The target is large ribosomal subunit protein uL23.

Target sequence: MEARDILRKPIVTEKTMALLEDNKYSFLVDIKANKSEIKKAVEQIFKVKVEKVNTLIVKGKPKRVRNSVGRTSDVKKAIVKLREGDKIELFEGI

Starting binder: MTKREMFRKLKRAFEKYISYPFKYYDALKAGKSEEELKDIKFLYEKYKSLFESFKKEYKEFLKKQ

Structure prediction before any mutation:
């Protein structure tokens, strides 16, 4: 699975912004991606070393669609802890 | 400025800042020129600085609550 297909978008809330103090970044990820794949995707895109990945699945919620009740899709969230002293190094050698 | 407005400003800055590693990755895969890559790097550094500034501002706002 390609790294860009795994990492969907950052998750930005007061809680996730507080986690940045612990060098932890939160992302919405492809539900089929495992921790190893998520780790590799982050390392490839952000040029960092990942210390730990925690994931959780958030169940879809009821919603109304054209006079019926459906559910939003389940989503997977990842909390990625970068190795101490590492930061996003986009431009090594440029 | 309210807490909500302050957080929205911080959120937008973070979203911009973090988008540039993705843009750089995509540009490398697309074979973009050295000049295009340099432009992405410049914007990344700009929004990183902006985000850090807004983060400091937000922390100071919370201390006064």
């Amino acid at each position: 699975m390609e790294a860009r297909d795994i990492l969907r978008k950052p998750i930005v809330t007061e809680k996730t912004m507080a986690l940045l103090e612990d060098n932890k970044y939160s992302f919405l990820v492809d539900i089929k991606a495992n921790k190893s794949e998520i780790k590799k995707a982050v390392e490839q895109i952000f040029k960092v070393k990942v210390e730990k990945v925690n994931t959780l699945i958030v169940k879809g919620k009821p919603k109304r669609v054209r006079n019926s009740v459906g559910r939003t899709s389940d989503v997977k969230k990842a909390i990625v802890k970068l190795r101490e002293g590492d930061k996003i190094e986009l431009f090594e050698g440029i | 400025m309210t807490k909500r407005e302050m957080f929205r400003k911080l959120k937008r800055a973070f979203e911009k800042y973090i988008s540039y590693p993705f843009k750089y990755y995509d540009a490398l895969k697309a074979g973009k020129s050295e000049e295009e890559l340099k432009d992405i790097k410049f914007l990344y550094e700009k929004y990183k600085s902006l985000f850090e500034s807004f983060k400091k501002e937000y922390k100071e706002f919370l201390k006064k609550q």

Every structure and outcome below is a computational prediction, and none has been measured in the laboratory.

## Variant 1

The binder swaps P21→V and F51→V are predicted to be damaging relative to the starting design, the initial baseline. P21, in the first helix, rests against target F46 and L90, whereas valine retains only F46. In the second helix, shrinking F51 removes its packing against target M17 and L20. Reduced hydrophobic coverage is a plausible cause, though neither swap is isolated.

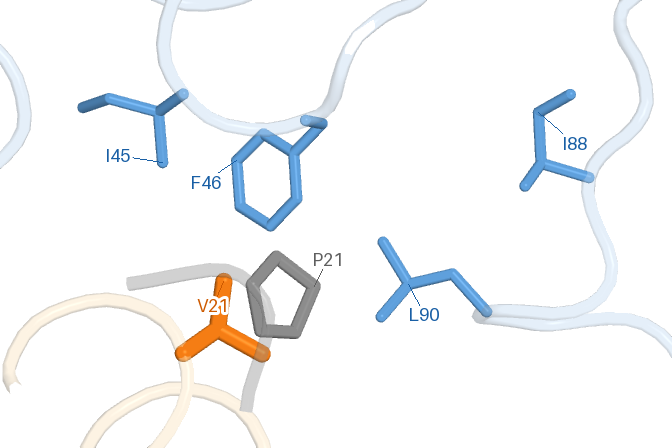
P21→V beside target I45, F46, I88 and L90, with the old side chain gray, the new one orange and target residues blue. Each close-up shows one of several predicted models, with close polar atoms joined by dashes; the text goes by what most predictions agree on, which may be fewer bonds.

## Variant 2

With Y24→N and Y58→F, the binder comes out far behind in the prediction. In the baseline, Y24 covers target L90 and F91, and Y58 hydrogen-bonds to target E14. Asparagine offers little nonpolar surface and phenylalanine lacks the bonding hydroxyl, so either may contribute, but the variant cannot be placed reliably on the target.

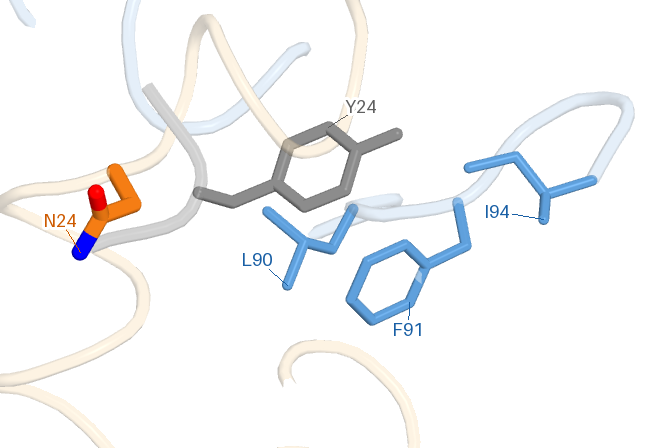
Y24→N, overlaid on the baseline pose, with target L90, F91 and I94.

## Variant 3

Combining I18→Y with D26→K is expected to give a much weaker binder. I18 normally sits among target P10, Y25 and F46, while D26 forms a salt bridge with target R4. The new pose is too uncertain to interpret, although tyrosine could crowd the hydrophobic site and lysine could repel the arginine.

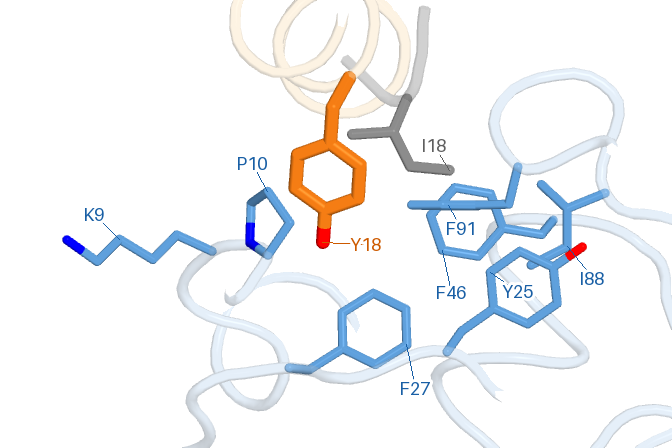
I18→Y among target K9, P10, Y25, F27, F46, I88 and F91.

## Variant 4

The swaps L10→E and Y20→E are predicted to be tolerated, and the baseline stays. The original residues only graze target M17 and L90, respectively, which may explain the tolerance. E10 now lies against target M17, while E20 finds no lasting partner. Binder K3 loses its salt bridge to target E14, and F51 its contact with target L20, without net cost.

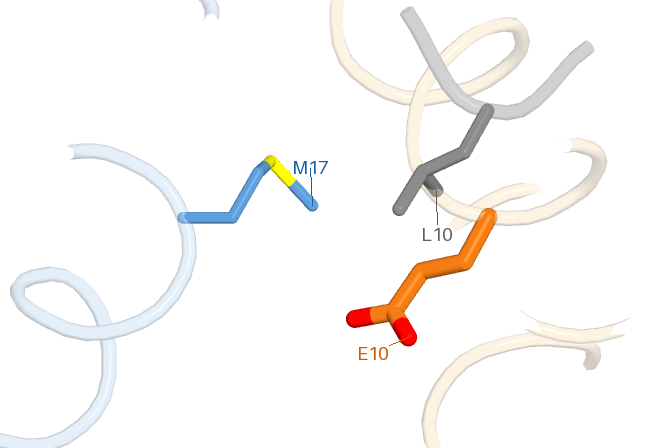
L10→E next to target M17.

## Variant 5

The variant carrying F14→M and F22→Y underperforms severely in silico. Methionine still meets target V12, M17, L20 and Y25, and tyrosine still meets target R4, L7, I45 and F46. Although binder Y44 and F51 slip off target I88 and L20, respectively, the contacts do not explain so large a decline.

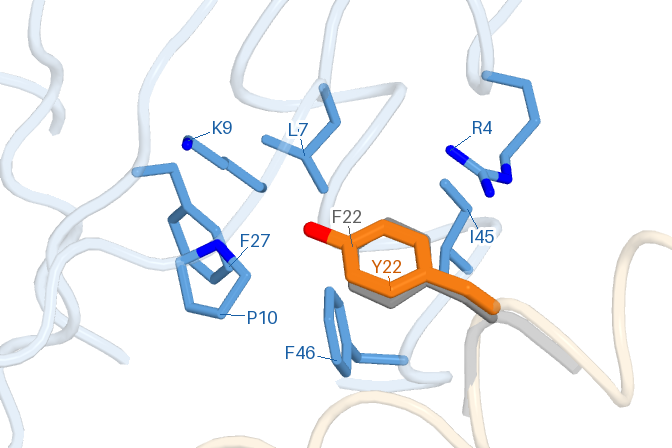
F22→Y with target R4, L7, K9, P10, F27, I45 and F46.

## Variant 6

Together, K11→Y and I40→H are expected to hurt substantially. Tyrosine preserves the lysine's packing against target V12 and adds a hydrogen bond to that residue's backbone, while position 40 has no persistent target contact in either form. Further interactions appear, including a salt bridge from binder K48 to target E89, leaving the result unexplained by contacts.

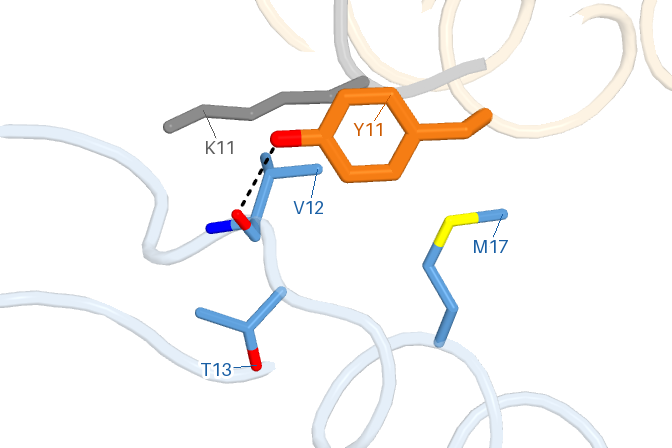
K11→Y near target V12, T13 and M17.

## Variant 7

Introducing Y25→T and L37→M puts the design behind in the prediction. Binder Y25 hydrogen-bonds to target E2 and lies across E2, R4 and I45; the shorter threonine reaches only I45. Methionine gives up the faint contact between L37 and target F91. Lost reach at binder position 25 seems the likelier cause.

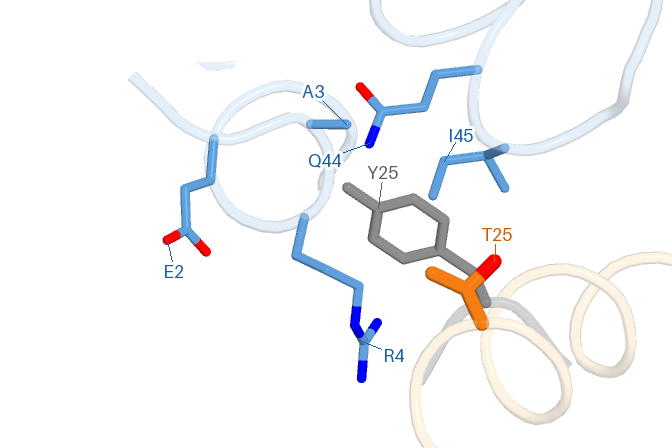
Y25→T facing target E2, A3, R4, Q44 and I45.

## Variant 8

A weaker binder is expected from F7→W with Y25→S. Tryptophan keeps the contacts of F7 with target T13, E14 and M17 and adds V12, but serine merely brushes target I45. This again suggests that a small side chain suits binder position 25 poorly, although the tryptophan's own effect is unknown.

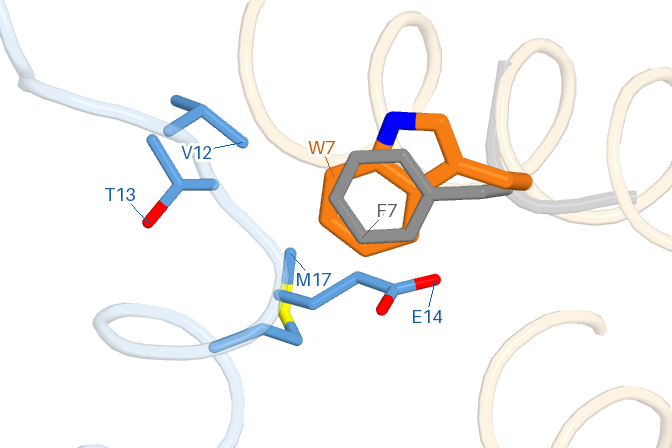
F7→W alongside target V12, T13, E14 and M17.

## Variant 9

The pairing of Y25→H and K41→I comes out level in the prediction and is not carried forward. Histidine, like threonine, retains only target I45, while isoleucine extends position 41 from target F91 to L90 and I94 as well. Either a ring substitutes adequately for tyrosine, or the added hydrophobic packing offsets a loss.

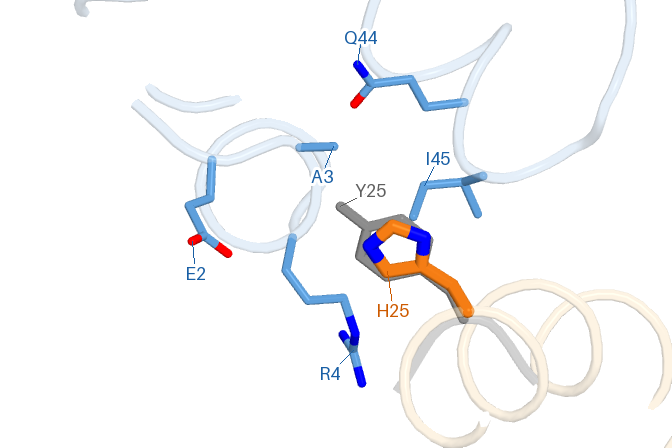
Y25→H with target E2, A3, R4, Q44 and I45.

## Variant 10

The swaps M6→H and Y44→F are predicted to be advantageous, and both enter the baseline. Position 6 has no stable target contact before or after. On the second helix, F44 gives up the tyrosine's hydrogen bond to the backbone of target I88, but packs against E89 in addition to I88 and L90. The ring may settle better without its hydroxyl, though an indirect contribution from H6 cannot be excluded.

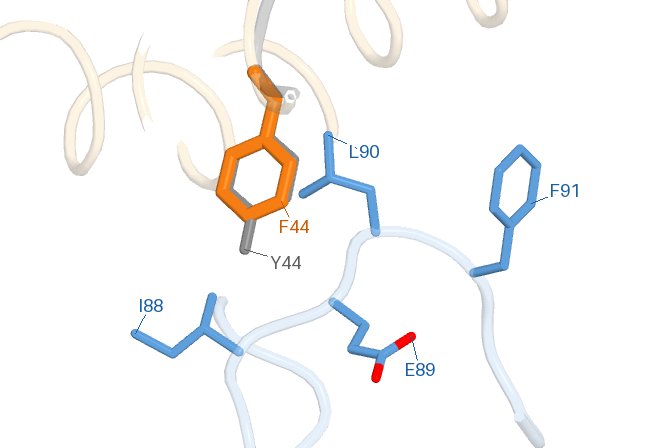
Y44→F against target I88, E89, L90 and F91.

## Variant 11

Against this new baseline, F14→V with F44→V is predicted to be highly damaging. V14 keeps target V12 and M17 but no longer reaches target L20 or Y25. V44 only skims target L90, where the ring covered I88 through L90. Valine is hydrophobic but probably too short to replace one or both phenylalanines.

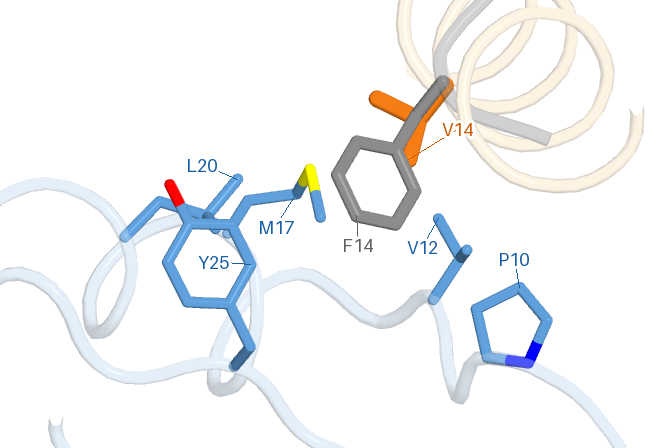
F14→V amid target P10, V12, M17, L20 and Y25.

## Variant 12

With F7→Y and F51→L, the design falls far behind in the prediction. Y7 hydrogen-bonds to the backbone of target E14 but loses V12 and T13, and L51 lets go of target L20. Binder K3 and Y58 also lose their polar interactions with target E14, suggesting that the new bond comes at the expense of the surrounding arrangement.

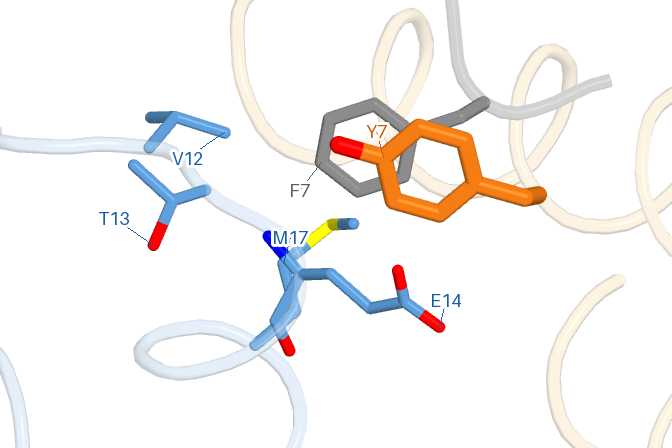
F7→Y beside target V12, T13, E14 and M17.

## Variant 13

The combination of K3→R and K41→R outperforms the baseline in silico and replaces it. R3 maintains the salt bridge to target E14, against which binder Y58 now also packs. R41 keeps target L90 and additionally reaches E92. Arginine's length and broad charged group may suit these acidic neighborhoods, but the swaps' contributions cannot be separated.

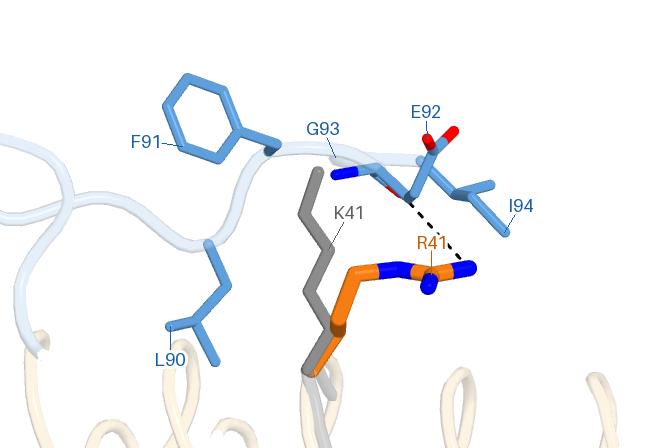
K41→R with target L90, F91, E92, G93 and I94.

## Variant 14

Applying F7→Y and I18→L is expected to hurt. Y7 again bonds to the backbone of target E14 and loses V12. Leucine keeps target P10 and Y25 but misses F46, and binder F14 separates from target Y25. Because leucine and isoleucine are equal in size, side-chain shape may matter here, although the tyrosine could account for the decline.

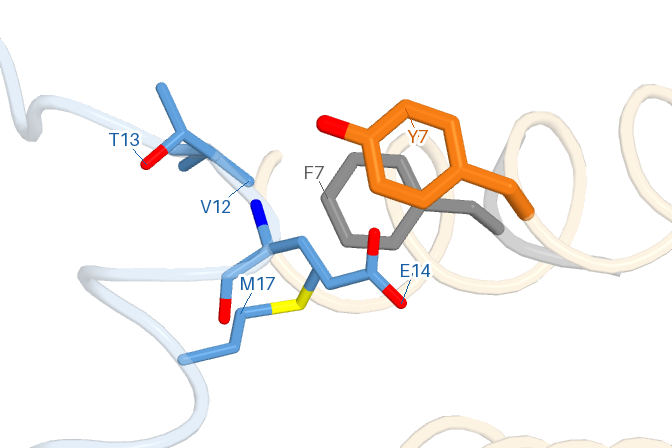
F7→Y near target V12, T13, E14 and M17.

## Variant 15

The swaps P21→A and R41→L are predicted to be neutral, leaving the baseline unchanged. Alanine keeps target F46 and loses L90, as valine did, so that loss alone probably does not explain variant 1. Leucine preserves the arginine's packing against target L90 and E92, suggesting that position 41 does not strictly need a charge.

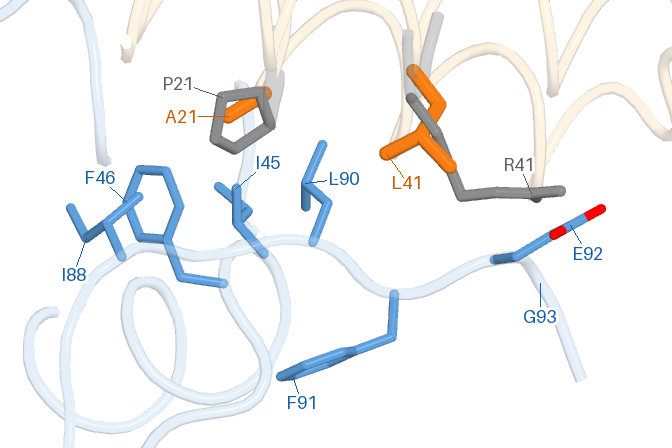
R41→L and P21→A with target I45, F46, I88, L90, F91, E92 and G93.

## Variant 16

The variant with R3→N and P21→W underperforms by a wide margin in silico. Neutral asparagine forfeits the salt bridge and scarcely reaches target E14. Tryptophan adds target I45 to the proline's F46 and L90, but the binder shifts, with F7 leaving target V12 and F14 leaving target L20 and Y25. The bulky ring may lever the first helix out of position.

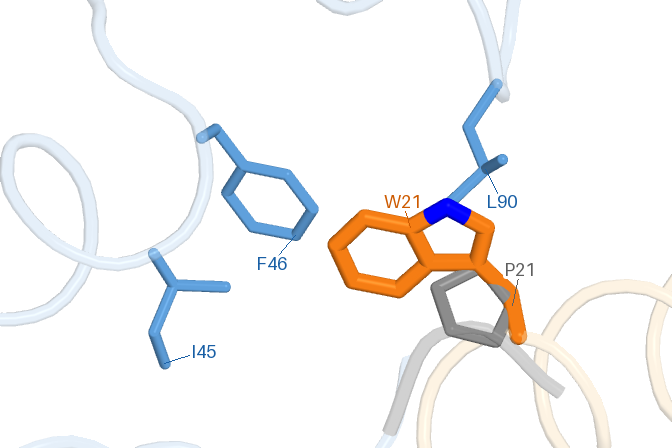
P21→W with target I45, F46 and L90, the old binder overlaid on the new pose.

## The resulting design

The best design overall is variant 13, which carries K3→R, M6→H, K41→R and Y44→F. It comes out far ahead of the start in the prediction, and its interface is modelled with confidence.

Final binder: MTRREHFRKLKRAFEKYISYPFKYYDALKAGKSEEELKDIRFLFEKYKSLFESFKKEYKEFLKKQ

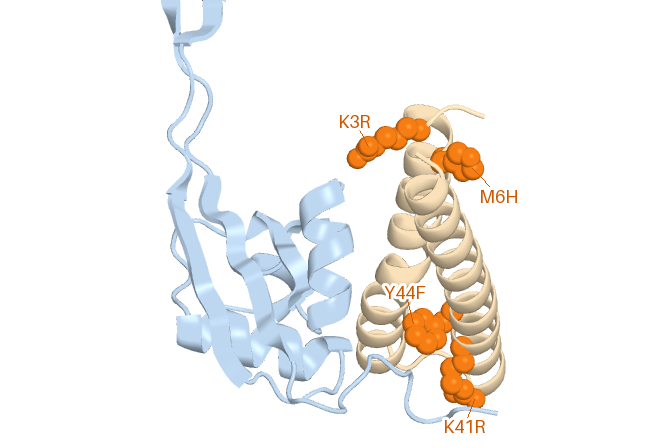
The final complex, with the target pale blue, the binder pale orange and side chains that differ from the start as orange spheres.

The predictions favor a hydrophobic face on the first helix, with phenylalanines at 7 and 14 over target V12 and M17, isoleucine at 18 against target P10, Y25 and F46, and phenylalanine at 22 against target L7, I45 and F46. Binder position 21 appears to suit proline or alanine, and positions 24 and 25 aromatic rings. On the second helix, they favor F44 along target I88 to L90, F51 against target L20, and arginine or a sizeable aliphatic residue at 41.

Around this core, the favored design complements the target's charges: binder R3 and Y58 engage target E14, binder D26 meets target R4, binder K29 meets target E2, and binder K55 and K59 meet target E21.

Since all swaps come in pairs, these preferences remain inferences. The predictions argue against shrinking the interface aromatics to small side chains, placing bulk at 21, or introducing tyrosine at 7, 11, 18 or 22, even where it offers a new hydrogen bond.